# Reshaping a minibinder against a sigma-70 region 4 protein

The target is an RNA polymerase sigma-70 region 4 domain-containing protein from Bacillota.

Target sequence: MNAKEYLSQAMWLDKSINNKLDQMERLKAIAEKVTVDFTQEKVSGGKATTSPMEDATVKLIDLSYEINDDIDRLIDLKREILDVISQVEDVSYQLLLEMRYINNKGWDDVARCMGYDKRWIMRLHGRALKEIDEILKEATKSH

Starting binder: DEEDEEDEEEEEEELEFLRRLINSLLALKKYLEERAREYSGEGSPFARYYRRLLYILDEVLAQ

Folding the sequences together gives this model.
């Protein structure tokens, strides 16, 4: 895994969590009607089957636990990535990487915060990635 | 009369399942509230995810 792929893992998990929260909104809309179905089952005369609303509520509970697990993973992942970033000796590289990959700042915001133009920021980014690549390679060799 | 008793037993079973489901939602909400408190003291952006989750659960329970 190259440095950019490694550093981007947290940003992708953030996006995944947001997508699952959007799924929760859809399940919520279905589940909000849970109390209506008992008279319908009485008329049908069948053995108790879960209604679509009850099924949505069960799925909503399951998804909520899944999102909580993903948040725990995100916390651990960000701590791991920050630890790797901290091994970079140049403080400017650390700040750039943290703003971009941990705090999810866009490149224009990173440039503004650091007081550089965007072209220079992209050069610093390339150098910072090289440092991370070296740190990741040394970690593999230690095995 | 027997038919009426059977319908009451089915209705009672369905109500019990719904009650368990609501209790599961309440337990989940309590758990997530505790989790949210663990991260609020850190000034963490993770608190935002828990607030959104809890908002959704509250709307389901308000039904």
């Amino acid at each position: 895994m190259n440095a950019k792929e490694y550093l981007s893992q947290a940003m992708w998990l953030d996006k995944s969590i947001n997508n699952k929260l959007d799924q929760m909104e859809r399940l919520k809309a279905i589940a909000e009607k849970v109390t209506v179905d008992f008279t319908q089952e009485k008329v049908s005369g069948g053995k108790a089957t879960t209604s679509p609303m009850e099924d949505a509520t069960v799925k909503l509970i399951d998804l909520s636990y899944e999102i909580n697990d993903d948040i725990d993973r995100l916390i651990d992942l960000k701590r791991e990535i920050l630890d790797v970033i901290s091994q970079v000796e140049d403080v400017s590289y650390q700040l750039l990487l943290e703003m971009r990959y941990i705090n999810n700042k866009g490149w224009d915001d990173v440039a503004r915060c650091m007081g550089y133009d965007k072209r220079w920021i992209m050069r610093l980014h390339g150098r910072a990635l090289k440092e991370i690549d070296e740190i990741l390679k040394e970690a593999t060799k230690s095995h | 009369d027997e038919e009426d008793e059977e319908d009451e037993e089915e209705e009672e079973e369905e109500l019990e399942f719904l009650r368990r489901l609501i209790n599961s939602l309440l337990a989940l909400k309590k758990y997530l509230e505790e989790r949210a408190r663990e991260y609020s003291g850190e000034g963490s952006p993770f608190a935002r995810y828990y607030r959104r989750l809890l908002y959704i659960l509250d709307e389901v329970l308000a039904q």

Every structure and binding outcome here is predicted, and none comes from a measurement.

## What does F17W+L25F+L53N do?

This design ranks far lower than the start, which remains the incumbent. Originally, binder F17 rests against target T50 and E54, and binder L25 against target T57 and I61. On the binder's second helix, L53 meets target L21, S64 and I67. The variant has no reliable placement. Polar asparagine may suit that largely greasy patch poorly, but either enlarged side chain could also interfere.

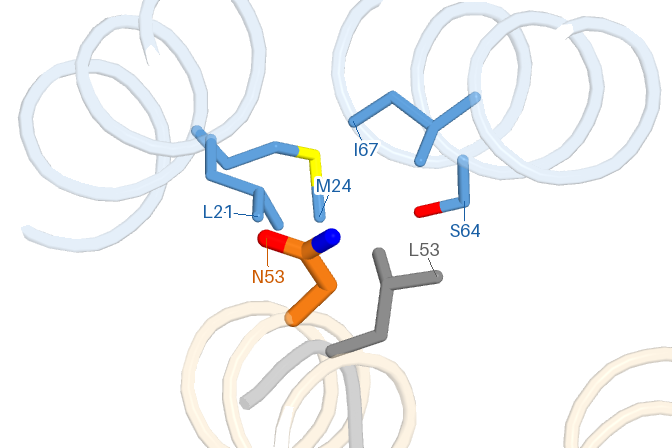
L53N overlaid on the earlier pose, with the old side chain gray, the new one orange and target L21, M24, S64 and I67 blue. These views use one predicted model apiece and draw its polar contacts as dashes; the discussion ignores those that don't recur across predictions.

## How does L15F+F46W+R52F fare?

It scores far below the incumbent, and its position on the target becomes uncertain. Binder L15 has no regular partner, but binder F46 lies against target I71, L74, I75 and K78, and binder R52 touches target L21 and pairs with D22. Phenylalanine cannot keep that salt bridge, and tryptophan may be too bulky at 46.

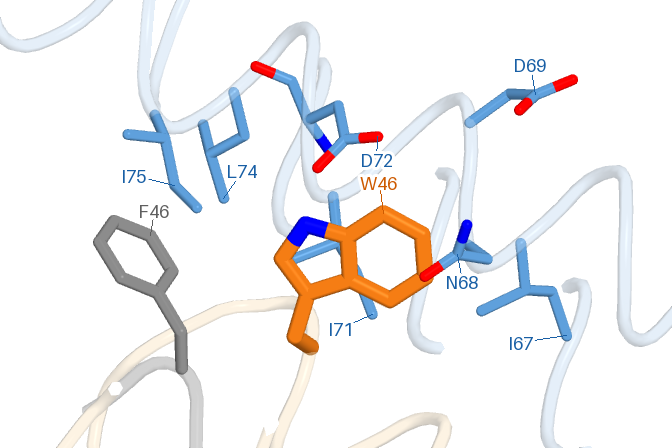
F46W on the earlier pose, beside target I67, N68, D69, I71, D72, L74 and I75.

## What happens with Y50S?

The design ranks far lower. Binder Y50, on the second helix, hydrogen-bonds to target N68 and leans on I71, whereas the serine variant cannot be placed with confidence. Serine keeps a hydroxyl but probably lacks the reach to do either job.

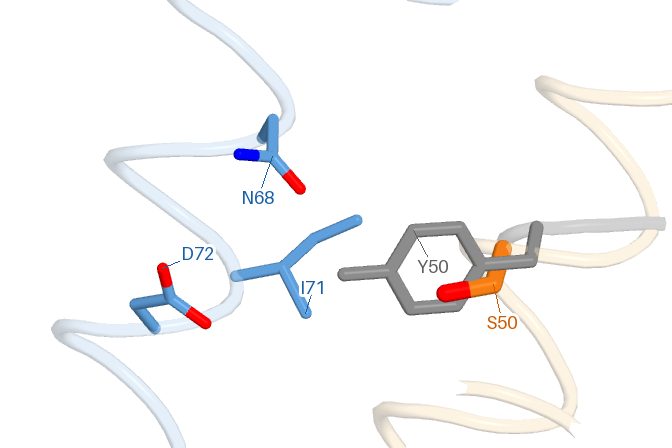
Y50S with target N68, I71 and D72.

## Where does L21A+Q63E land?

It scores far below the incumbent. Binder L21, on the first helix, sits against target E54 and T57. Alanine only grazes target T57 and I61, and binder F17 loses its contact with target T50. At the binder's tail, Q63 brushes target E32 and T35, while glutamate presses a negative charge against E32. Lost packing and charge repulsion could both contribute.

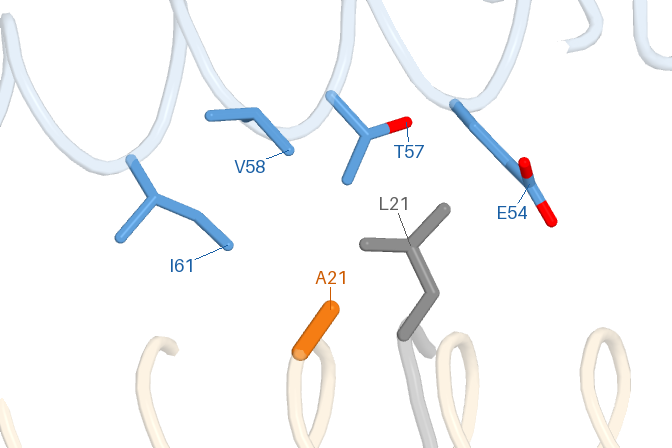
L21A with target E54, T57, V58 and I61.

## What comes of L18R+Y49F?

This pair ranks higher and becomes the incumbent. Binder L18 has no lasting contact, but arginine reaches from the first helix to target F38 and forms salt bridges with E41 and E54. On the second helix, binder F49 gives up tyrosine's hydrogen bond to target D14 while keeping contact with target I17, L21 and I71. The new charge pairing is a plausible source of the gain, though neither substitution is tested alone.

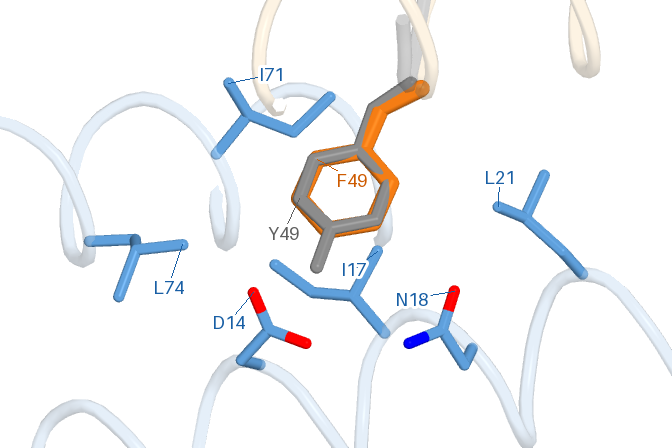
Y49F with target D14, I17, N18, L21, I71 and L74.

## How does R18F+F49S+E59L compare?

It ranks far lower, with no dependable docking. The substitutions remove binder R18's charge beside target E41 and E54, the binder F49 ring covering target I17, L21 and I71, and binder E59's acid next to target K28. Each loses seemingly complementary chemistry, so the cause cannot be narrowed down.

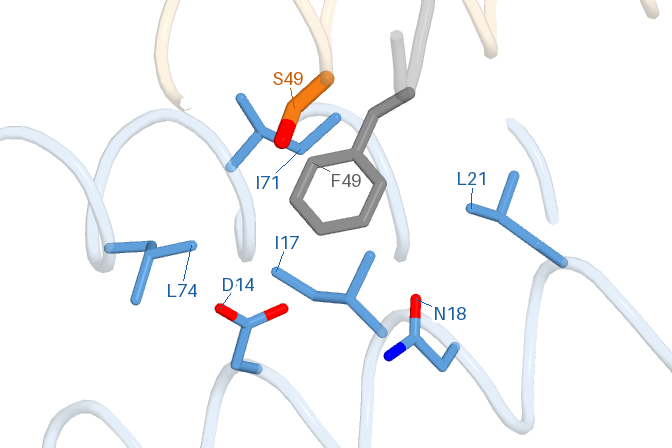
F49S with target D14, I17, N18, L21, I71 and L74.

## What about E14R+L28I+A62Q?

The design scores far below the incumbent, and its contacts cannot be read reliably. Beforehand, binder E14 only skims target G45 and E54, and binder A62 has no steady partner. Binder L28, on the first helix, nestles against target I61, S64 and Y65. That makes isoleucine a suspect, since branching next to the backbone changes the shape on offer.

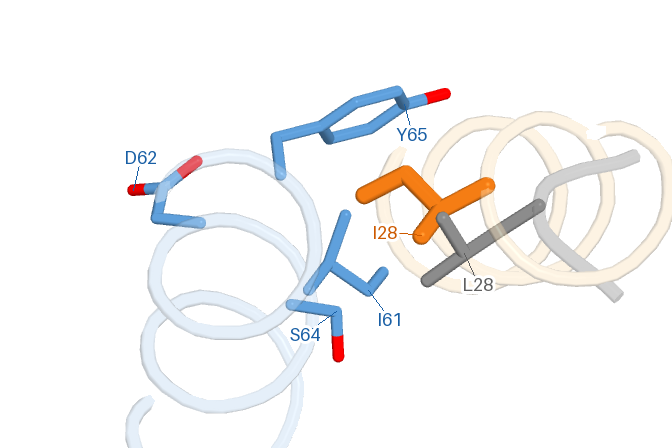
L28I on the earlier pose, beside target I61, D62, S64 and Y65.

## What is the effect of S24G+F46E+E59G?

The result ranks far lower and lacks a convincing placement. Glutamate puts a charge where binder F46 covers target I71, L74 and I75, and nearby target K78 may be too little compensation. Glycines could also loosen both binder helices, where S24 lightly touches target I61 and E59 meets target K28.

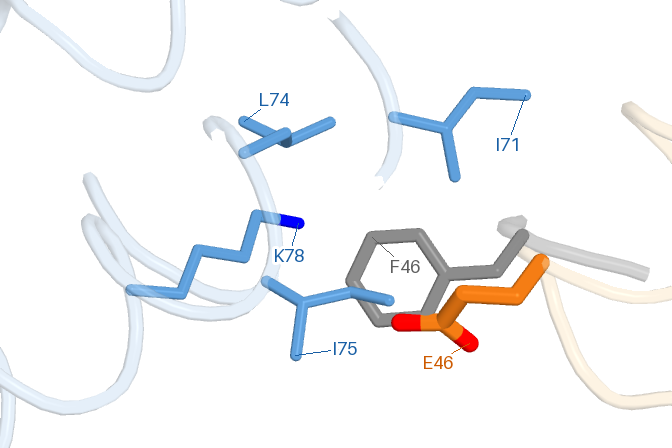
F46E on the earlier pose, beside target I71, L74, I75 and K78.

## How does L28V+L53W turn out?

It scores far below the incumbent, with no clear binding arrangement. Valine shortens binder residue 28 opposite target I61, S64 and Y65, while tryptophan enlarges binder residue 53 among target L21, M24, S64 and I67. One site may be underfilled, the other crowded, or both.

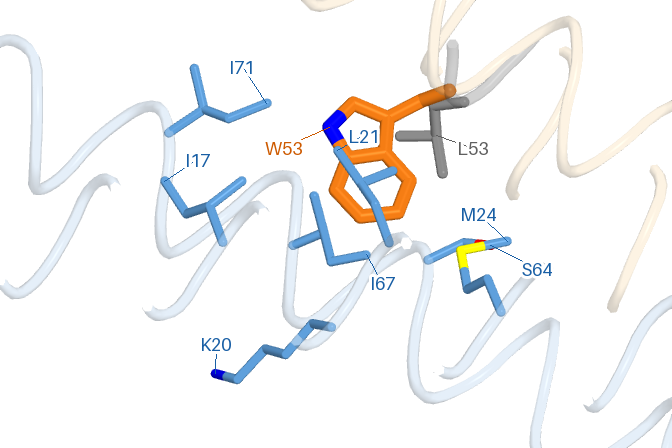
L53W on the earlier pose, beside target I17, K20, L21, M24, S64, I67 and I71.

## What does L61M do?

The design ranks about level, so the incumbent stays. Near the end of the binder's second helix, neither leucine nor methionine holds a contact with the target, which may explain the indifference.

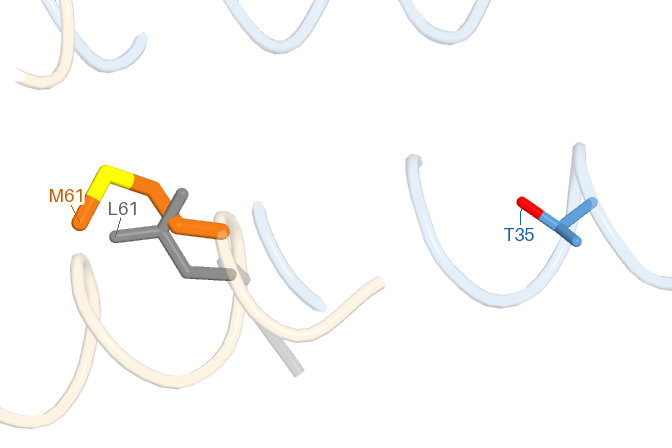
L61M with target T35.

## Where does F46Q land?

This substitution alone ranks far lower, leaving the binder's placement uncertain. Polar glutamine presumably cannot replace the broad nonpolar face that binder F46 presents to target I71, L74, I75 and K78. Here the loss can be traced to position 46 itself.

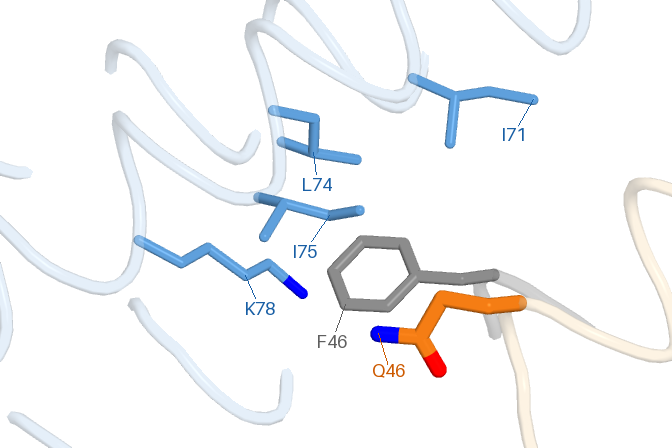
F46Q on the earlier pose, beside target I71, L74, I75 and K78.

## How does L25F+Y31F+Y39A fare?

It scores far below the incumbent, without a trustworthy pose. Along the binder's first helix, L25F adds bulk opposite target T57 and I61, Y31F removes the hydroxyl that bonds to target N68, and Y39A removes the ring touching target I75. L25F also appears in the first design, but its own effect remains unknown.

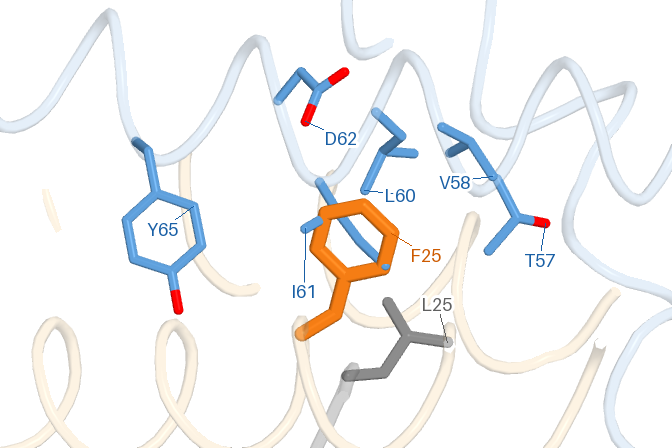
L25F on the earlier pose, beside target T57, V58, L60, I61, D62 and Y65.

## What happens with R35F?

The design ranks far lower. Binder R35, on the first helix, hydrogen-bonds to target N68 and forms a salt bridge with D72. Phenylalanine can do neither, a likely reason the variant finds no assured position on the target.

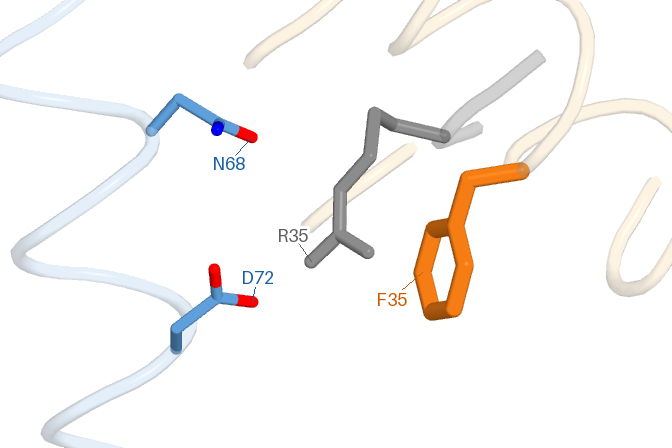
R35F on the earlier pose, beside target N68 and D72.

## What comes of I22V?

It scores roughly even with the incumbent and is not kept. Neither side chain at this position on the binder's first helix engages the target consistently, so trimming a carbon appears to matter little.

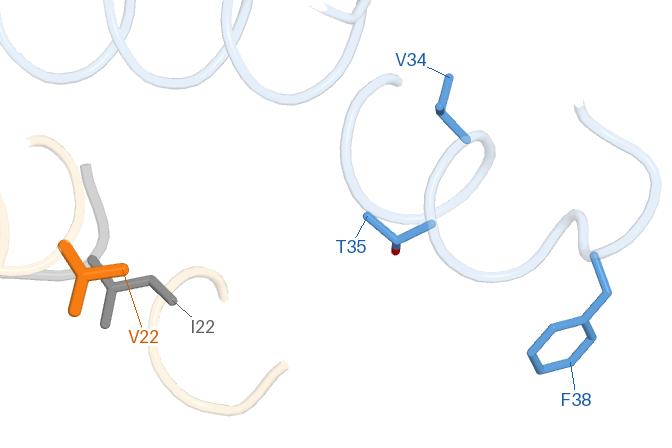
I22V with target V34, T35 and F38.

## How does Y50V compare?

Valine scores far below tyrosine, and the docking becomes unreliable. It is hydrophobic, but cannot hydrogen-bond to target N68 and may fall short of I71. Together with the serine result, this suggests that a small side chain will not do at binder position 50, whether polar or greasy.

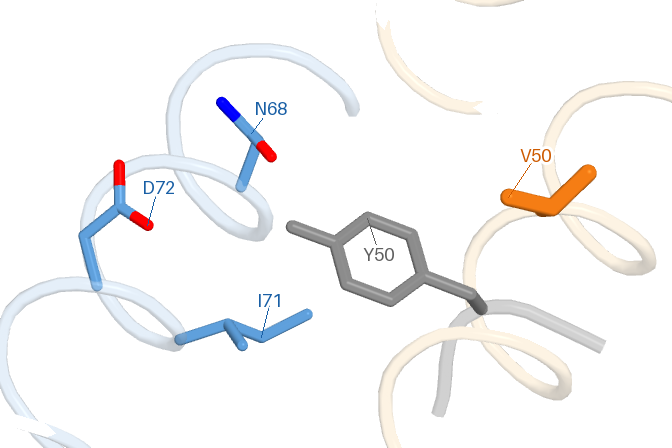
Y50V on the earlier pose, beside target N68, I71 and D72.

## What is the effect of L53M?

The design ranks higher and takes over as the incumbent. Binder M53 keeps leucine's contacts with target L21, M24 and I67 but drops S64, while binder Y31 gains packing against target N68. Methionine's flexible, unbranched chain may settle more easily into this hydrophobic patch, although the contacts alone do not establish why it helps.

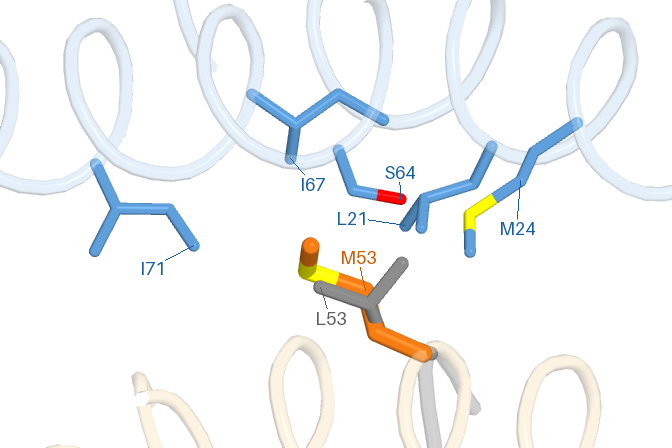
L53M with target L21, M24, S64, I67 and I71.

## How does E14R+Y31K+L32F turn out?

It scores above the incumbent, and all three first-helix substitutions are carried forward. Binder F32 spans target S64 and N68, where leucine meets only N68. Binder K31 just brushes target N68, giving up tyrosine's hydrogen bond there and its packing against target Y65. Binder residue 14 stays peripheral, trading glancing contact with target A48 and E54 for A48 and T49.

Elsewhere, binder S24 gains contact with target I61. Binder R35 loses its hydrogen bond to target N68, binder F46 its contact with target K78, and binder R48 its salt bridge to target D14. Fuller packing around F32 might outweigh these losses, but the contacts do not clearly explain the gain. E14R also appears in a much lower-ranking design, so its own contribution is unclear.

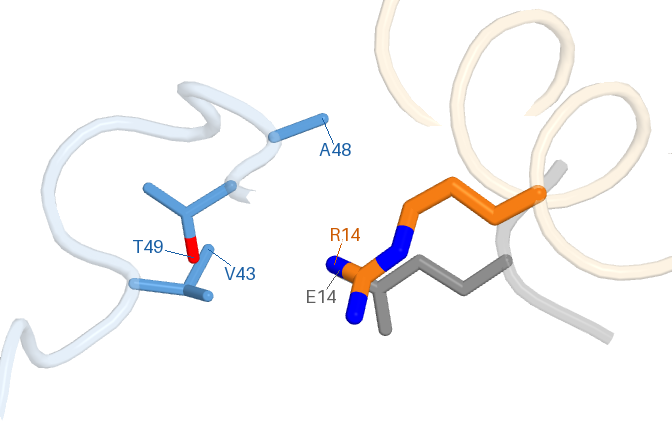
E14R with target V43, A48 and T49.

## What about F46Y+M53L?

The pair ranks about the same, and the incumbent stands. Binder Y46 keeps phenylalanine's contacts with target L74 and I75 and adds I71. Binder L53 meets target L21, M24 and I67 as methionine does, while binder L57 loses touch with target M24. Both substitutions may be neutral in this setting, or their effects may cancel.

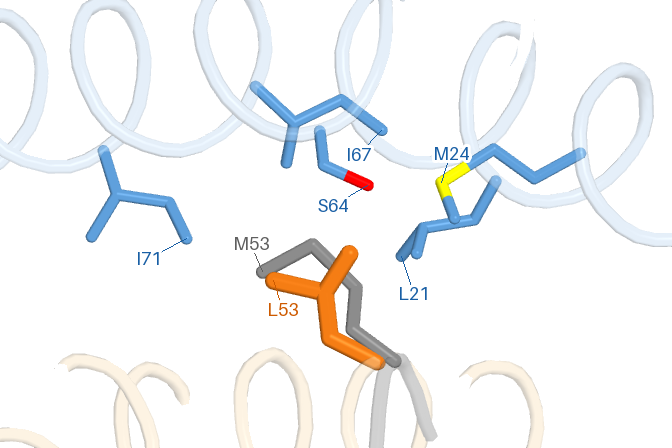
M53L with target L21, M24, S64, I67 and I71.

## The design with E14R+L18R+Y31K+L32F+Y49F+L53M

The best design overall carries these six substitutions. It ranks far higher than the start, and its interface is predicted with confidence.

Final binder: DEEDEEDEEEEEERLEFRRRLINSLLALKKKFEERAREYSGEGSPFARFYRRMLYILDEVLAQ

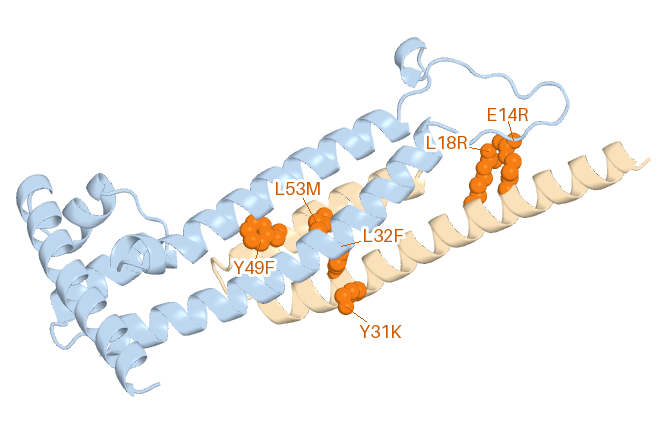
The final complex, with the target pale blue, the binder pale orange and side chains that differ from the start as orange spheres.

## What this target wants from a binder

The predictions favor a largely hydrophobic face spread over two helices. On the binder's first helix, L21, L25 and L28 follow the target from E54 to Y65, F32 covers target S64 and N68, and Y39 reaches target I75. These positions change only in combinations, so their individual needs are tentative.

On the binder's second helix, the predictions favor phenylalanine, or perhaps tyrosine, at 46 against target L74 and I75, and tyrosine at 50 for target N68 and I71. Binder position 53 suits a medium-sized nonpolar chain against target L21, M24 and I67, with methionine ahead of leucine in the direct comparison. The best design also keeps a ring at binder position 49 over target I17, L21 and I71.

Around that face, the modelled interface pairs opposite charges: binder R18 with target E54, binder R35 with target D72, binder R52 with target D22 and E25, and binder E59 with target K28.

The clearest things to avoid in the binder are small residues at 50, glutamine at 46 and phenylalanine in place of R35. Combined substitutions also argue, less firmly, against alanine at 21, phenylalanine at 25, isoleucine or valine at 28, tryptophan or glutamate at 46, asparagine or tryptophan at 53, glycine within the helices, and another acid beside target E32.